User: The target is a DUF4304 domain-containing protein from Bacillaceae.

Target sequence: MLLKGVFMDIKEFKKFVDEVLLANGMKKRRSNYYFDNEDIISVLGLQKTSYTNGYYLNLSYVIKDLNTKEISNYTNGNIRLSFKFKYNRKLTDLIEIHNVEKELLIEQFDKNINKYILSIKSISDLQKLLKKEPELLFHTTLETKKFLDID

Starting binder sequence: VKLDVIIEKDKKGNSASARIYVPEKGERYTIYVKLQERGEGKKFYDVDIYLDGQLLKFYSVLTDDNAEEVVKSAIEEVREMV

The predicted pose of the binder on its target:
């Protein structure tokens, strides 16, 4: 009961994000977080909006076999998405930190990390994800669709 | 190779786009550039390149340049693709 209605300021939110991602086995380099597997590198970064205290959690999948020599951060890769949060009965990729209780963020980060990072290790995992969520194909490069044999 | 290029930009230099037609191949490229973040004297732009509605490539640029200058550099990248 003491933690209900707990909201974070910007500094607390960035610390929370850092701690949660590192605790889930991601490694930080500069301002990005990496989950490196045999086939796939997942790269996650925090993006602040220009006009509010709103944030996106942006993820890029990097397929090692596609010879992407310029892997540097979440902005480069083969498939792009953002974490989705269920807030006020709406699904959104925007976290307005003043409007989201810490307890909800803990739950939602856990769901997104398990679904989009910890469960995605192989090419087969990517193929299954894209079949379940075909809207991601609009954010998948043409080279990647050909590599994954996706029509 | 000949490219027919139309550039559109916002007044503040935060976003720009290019539409590129390649008559010899009948291909249409579209480039979108959008400012994501301002740092200490640097700007971070996202760049998306499409061919006939299919995403070809996405990347970011950290630069002092405005969005129009970033899109012009991306046009040269398309020129090398054709």
């Amino acid at each position: 009961m003491l933690l209900k209605g707990v909201f974070m300021d910007i500094k607390e939110f960035k610390k929370f994000v850092d701690e949660v991602l590192l605790a889930n086995g991601m490694k930080k380099r500069r301002s990005n977080y990496y989950f490196d597997n045999e086939d796939i590198i997942s790269v996650l970064g925090l993006q602040k909006t220009s006009y509010t205290n709103g944030y996106y959690l942006n993820l890029s999948y990097v397929i090692k076999d596609l010879n992407t020599k310029e892997i540097s951060n979440y902005t480069n890769g083969n498939i792009r998405l953002s974490f989705k949060f269920k807030y006020n009965r709406k699904l959104t990729d925007l976290i307005e930190i003043h409007n989201v209780e810490k307890e909800l963020l803990i739950e939602q980060f856990d769901k997104n990390i398990n679904k989009y990072i910890l469960s995605i290790k192989s090419i087969s995992d990517l193929q299954k994800l894209l079949k379940k969520e075909p809207e991601l194909l609009f954010h998948t490069t043409l080279e990647t669709k050909k590599f994954l044999d996706i029509d | 190779v000949k490219l027919d290029v139309i550039i559109e930009k916002d007044k503040k230099g935060n976003s720009a786009s290019a539409r590129i037609y390649v008559p010899e191949k009948g291909e249409r490229y579209t480039i979108y550039v959008k400012l994501q973040e301002r740092g200490e004297g640097k700007k971070f732009y996202d760049v998306d390149i499409y061919l006939d509605g299919q995403l070809l490539k996405f990347y970011s640029v950290l630069t002092d340049d405005n969005a129009e200058e970033v899109v012009k550099s991306a046009i040269e990248e398309v020129r090398e693709m054709v």

Reply: All structures and binding effects here are computed predictions, not measurements.

User: What happens if the binder changes F to L at position 58 and Y to E at position 59?

Reply: The pair brings a large predicted loss. On the binder's fifth strand, F58 lies against target T75, N76, G77, N78, R80 and T141, while Y59 only grazes the target. The variant has no reliable docked arrangement. Leucine may cover that patch less well than a ring, but the new charge could also matter.

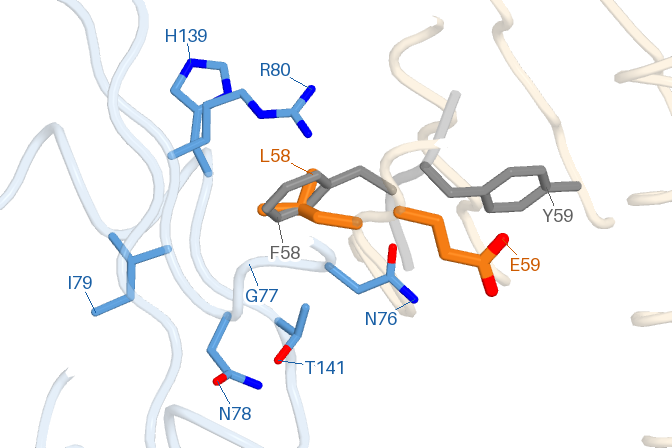
F to L at position 58 and Y to E at position 59, near target N76, G77 and R80, with old side chains gray, new ones orange and target residues blue. In every panel, a dashed line is a polar contact in that particular model; some don't hold up in repeat predictions, and the text doesn't count them.

User: What about D to Y at position 48, F to N at position 58 and S to Y at position 60?

Reply: These are expected to hurt badly. Binder D48, on the fourth strand, forms a salt bridge with target R80, and binder S60 hydrogen bonds to target T75. The variant removes that charge, crowds a small site and gives up the F58 ring, any of which might explain why it cannot be placed with confidence.

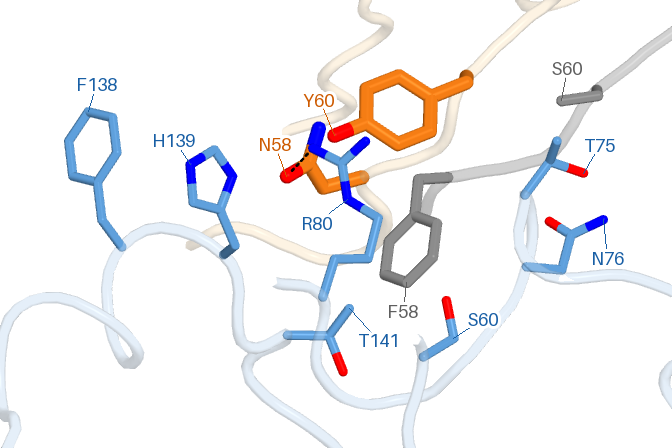
F to N at position 58 and S to Y at position 60, near target T75, N76 and R80.

User: And G to A at position 39 with F to Y at position 44?

Reply: This is a predicted gain, and the variant becomes the incumbent. Binder G39, in a loop, has no lasting contact, whereas A39 rests against target L46 and hydrogen bonds through its backbone to target L46 and K14. Binder E40 also gains a hydrogen bond to target S31. Alanine may steady the loop, as it allows fewer backbone shapes. On the fourth strand, Y44 loses even the faint contacts of F44, but its share is not isolated.

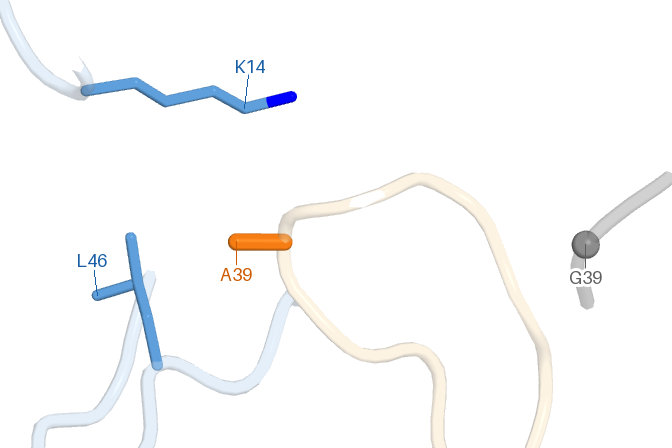
G to A at position 39, with target K14 and L46.

User: With both carried forward, how about Q to N at position 36, D to N at position 48 and F to Y at position 58?

Reply: A large loss is predicted, with no dependable complex. Binder Q36, on the third strand, hydrogen bonds to target Q47, and asparagine is shorter. N48 cannot keep the salt bridge to target R80, and Y58 adds a hydroxyl to a closely fitted ring. The damage cannot be assigned to any one change.

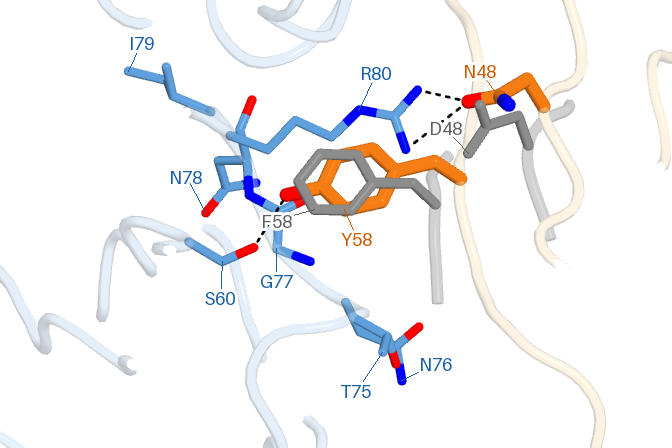
F to Y at position 58 and D to N at position 48, near target G77, I79 and R80.

User: Suppose we change E to Q at position 37, E to R at position 40 and L to K at position 55?

Reply: That is expected to hurt greatly, and docking becomes uncertain. In the incumbent, E37 pairs its backbone with target K48, E40 bonds to target S31, and L55 lies against target H139 and T141. All three changes make the binder more positive near a lysine-rich surface, which may be unfavorable.

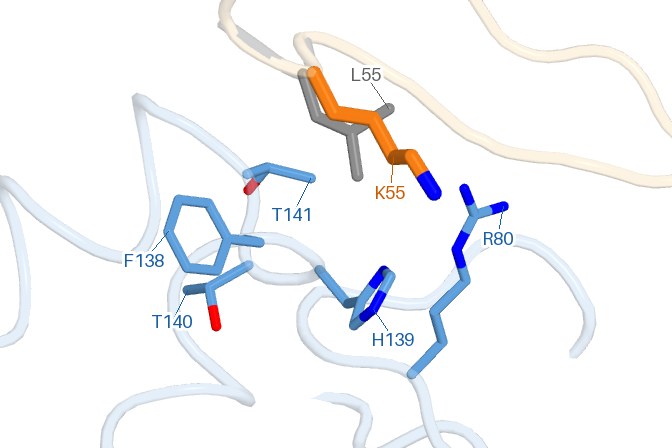
L to K at position 55, near target H139, T140 and T141.

User: What of E to L at position 37 and S to A at position 60?

Reply: The predicted loss is large, leaving no trustworthy binding position. Leucine could in principle keep the backbone bond from binder E37 to target K48, and binder S60 only brushes target T75 in this incumbent. The contacts do not explain the result.

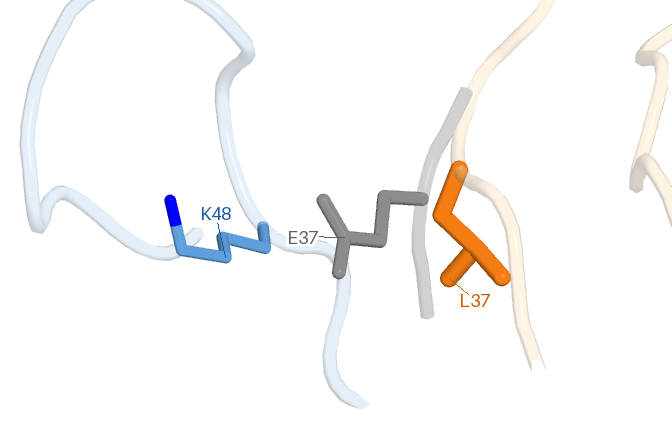
E to L at position 37, beside target K48.

User: How does V to I at position 47 with Q to N at position 54 fare?

Reply: It is expected to hurt severely, and the model finds no convincing complex. Binder V47 has no regular target contact, but Q54, on the fifth strand, hydrogen bonds to target K145. Asparagine may fall short of that lysine, or isoleucine may disturb the binder's own packing.

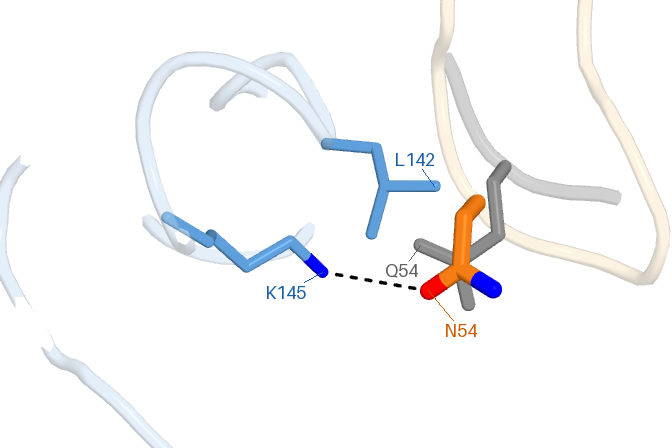
Q to N at position 54, with target L142 and K145.

User: And E to S at position 37, Y to H at position 50 and Q to R at position 54?

Reply: Together they give a large predicted loss and no reliable placement. Binder E37 contributes a backbone bond, and Y50 only skims target R80. One plausible cause is R54, which puts a positive charge where glutamine bonded to the positive target K145.

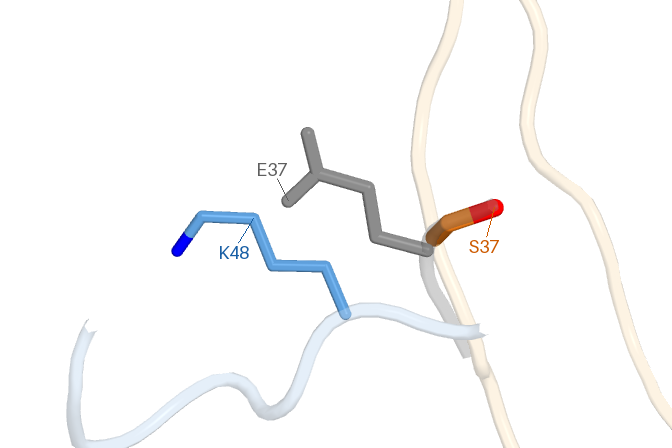
E to S at position 37, beside target K48.

User: What about E to L at position 37 with D to E at position 52?

Reply: Again the predicted loss is large, with docking unresolved. Binder D52 sits in a loop without a persistent target contact, and the bond from position 37 to target K48 uses the backbone, so the contacts offer no clear reason.

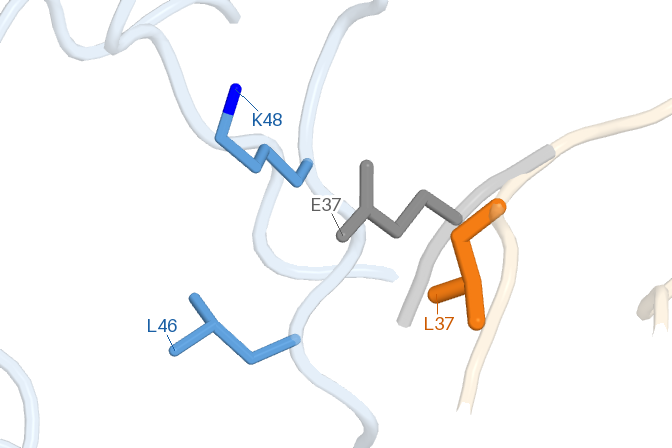
E to L at position 37, with target L46 and K48.

User: And Q to K at position 36 with E to L at position 37?

Reply: This pair is expected to hurt heavily and yields no credible complex. It replaces the binder glutamine that meets target Q47 with a lysine, and removes an acid next door. The added positive charge near target K48 may be unwelcome, though neither change is isolated.

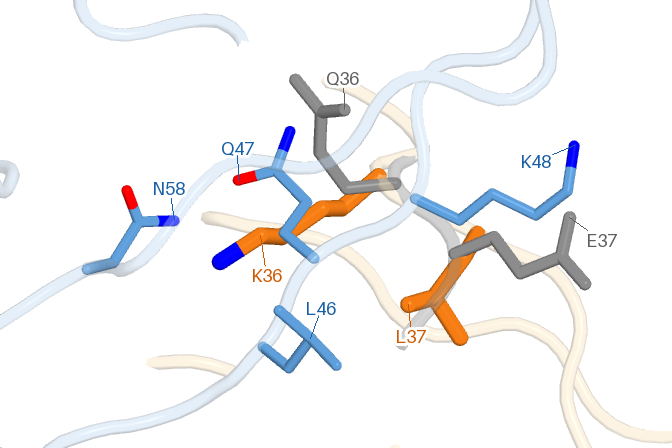
E to L at position 37 and Q to K at position 36, near target L46, Q47 and K48.

User: What follows from K to Q at position 57, F to L at position 58 and S to W at position 60?

Reply: A large predicted loss follows, and the binder's placement is uncertain. Binder K57 and S60 make only glancing contacts, with target T141 and T75 respectively. Shrinking F58 may loosen its fit against target G77 through R80, while tryptophan may be too bulky beside T75.

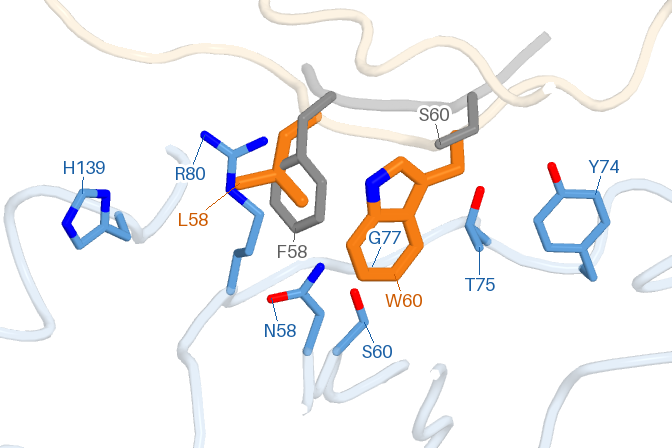
F to L at position 58 and S to W at position 60, near target Y74, T75 and R80.

User: How about R to D at position 38, D to Q at position 46 and Y to Q at position 59?

Reply: These bring a large predicted gain, making this variant the incumbent. Binder R38, on the third strand, hovers near target N32 and L46 through K48, whereas D38 hydrogen bonds to target S31. Q46 comes into light contact with target R80, and Q59 grazes target T75 and N76 as tyrosine did. The hydrogen bonds from binder Q36 and E40 disappear. Removing a positive charge near K48 may help, but the contacts do not account for so large a gain.

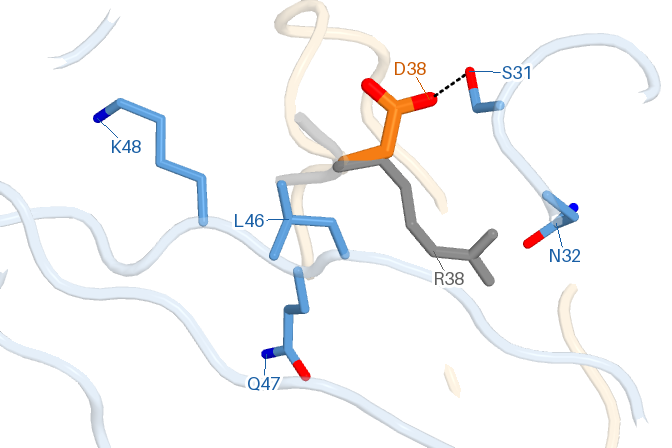
R to D at position 38, with target S31, N32 and K48.

User: Building on that, what about E to N at position 40 and K to R at position 57?

Reply: The predicted effect is about neutral, so the incumbent stays. Binder N40, like E40, only brushes target K14 and S31, and R57 remains marginal near target T141. Binder Q36 loses its packing against target Q47 at no evident net cost.

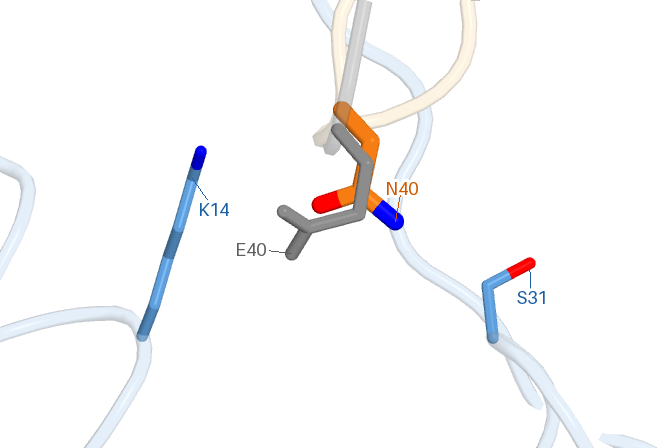
E to N at position 40, with target K14 and S31.

User: And E to L at position 37, E to D at position 40 and L to V at position 62?

Reply: This combination is expected to help, and it becomes the incumbent. Binder L37 keeps the backbone bond to target K48 and adds packing against target K48 and S50, plausibly using the lysine's nonpolar stem. D40 turns a faint contact with target K14 into a salt bridge. Loop position 62 stays out of steady contact, and binder D38 loses its bond to target S31. L37 appeared in three earlier losses, so its effect seems to depend on the surrounding sequence.

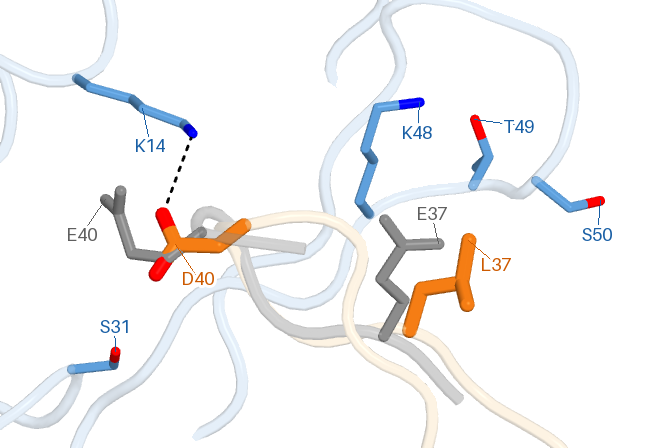
E to L at position 37 and E to D at position 40, with target K14, K48 and S50.

User: From there, what about D to G at position 38, Y to F at position 50 and Q to Y at position 59?

Reply: Little net change is predicted, and the incumbent stands. Binder position 38 stays loosely near target L46, K48 and Y74, while the ring at 50 shifts its slight contact from target R80 to F138. Y59 lacks the backbone bond that Q59 now makes with target T75. The salt bridge to target K14 and the contact of binder F58 with target I79 also go, suggesting that none of these is essential.

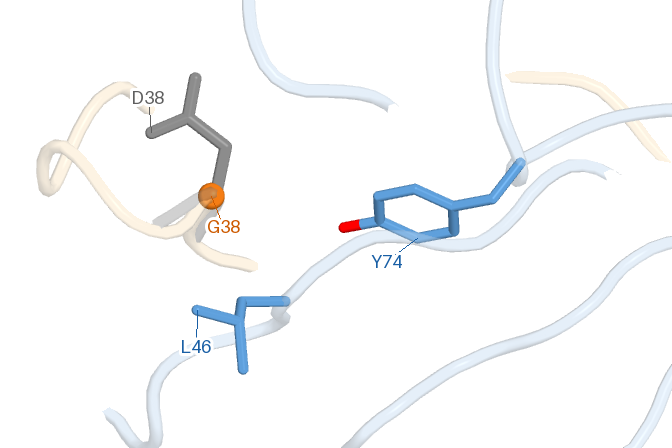
D to G at position 38, with target L46 and Y74.

User: What if we change D to E at position 38 and L to Y at position 55?

Reply: That is expected to hurt badly, with no dependable docking. Binder L55 nestles against target H139, T140 and T141 and pairs its backbone with target L142. Since position 38 makes only light contacts, the likelier cause is a tyrosine too large for the leucine's site.

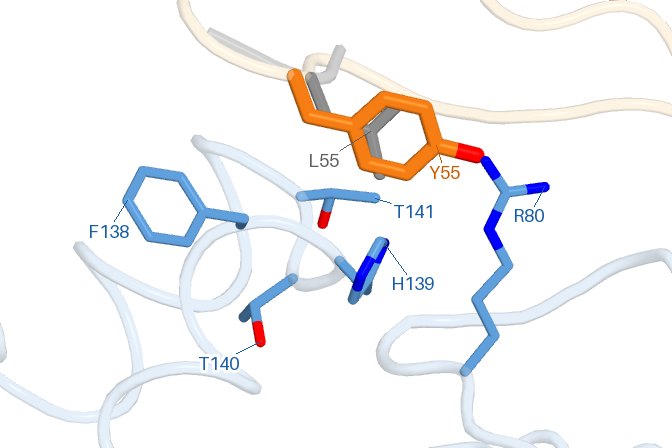
L to Y at position 55, near target H139, T140 and T141.

User: And Y to H at position 44, L to E at position 55 and F to H at position 58?

Reply: The result is a large predicted loss, without a convincing complex. In the incumbent, Y44 hydrogen bonds to target Y74 and leans on target T75, a reach that histidine may lack. E55 and H58 also put polar groups at the main nonpolar contacts, where shedding water is probably costly.

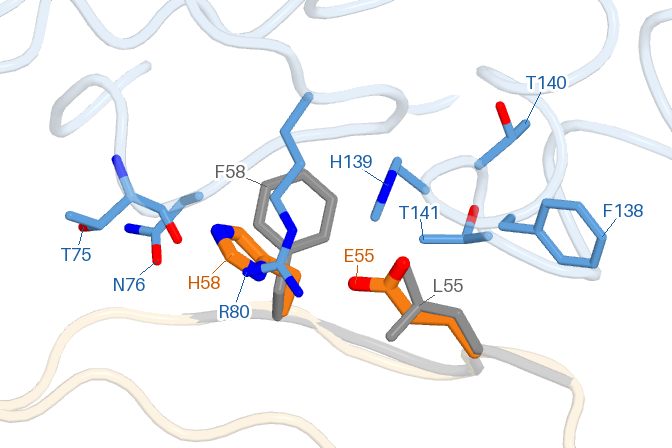
F to H at position 58 and L to E at position 55, near target T75, R80 and T141.

User: How about L to D at position 37, L to K at position 55 and S to V at position 60?

Reply: These are expected to hurt greatly, and the binder cannot be placed reliably. Charged side chains replace the leucines that meet target K48 and S50 and target H139 through T141. Valine also lacks the hydroxyl of binder S60, which here hydrogen bonds to target T75. Each change could contribute.

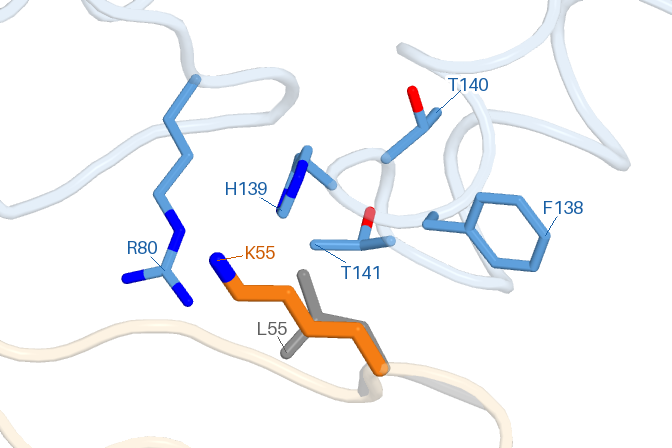
L to K at position 55, near target H139, T140 and T141.

User: Which design comes out best, and what does this target want?

Reply: The best is the incumbent carrying L37, D38, A39, D40, Y44, Q46, Q59 and V62, a large predicted gain over the start with a confidently modelled interface.

Final binder sequence: VKLDVIIEKDKKGNSASARIYVPEKGERYTIYVKLQLDADGKKYYQVDIYLDGQLLKFQSVVTDDNAEEVVKSAIEEVREMV

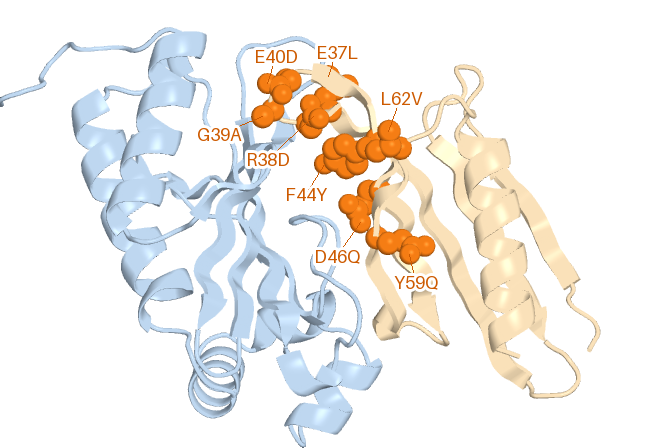
The final complex, with the target pale blue, the binder pale orange and side chains that differ from the start as orange spheres.

The predictions favor a binder whose fifth strand carries nonpolar side chains: F58 against target T75 through R80 and T141, L55 against target H139 through T141, and L56 against target L142. Backbone bonds from binder L37, A39, L55 and Q59 to target K48, L46, L142 and T75 hold the chains together.

Around these, they favor an acid at binder position 48 for target R80, glutamine at 54 for target K145, a small hydroxyl at 60 for target T75, and tyrosine at 44 for target Y74. Binder Q46 bonds to the backbone of target T75. Leucine at 37 and an acid at 40, facing target K14, suit the final sequence, while positions 38, 40, 50, 57 and 59 tolerate some variation.

The predictions argue against replacing binder F58 or L55, shortening or charging Q54, neutralizing D48, enlarging S60, or adding positive charge near the target's lysines. Every variant combines several changes, so these preferences for single positions remain inferences.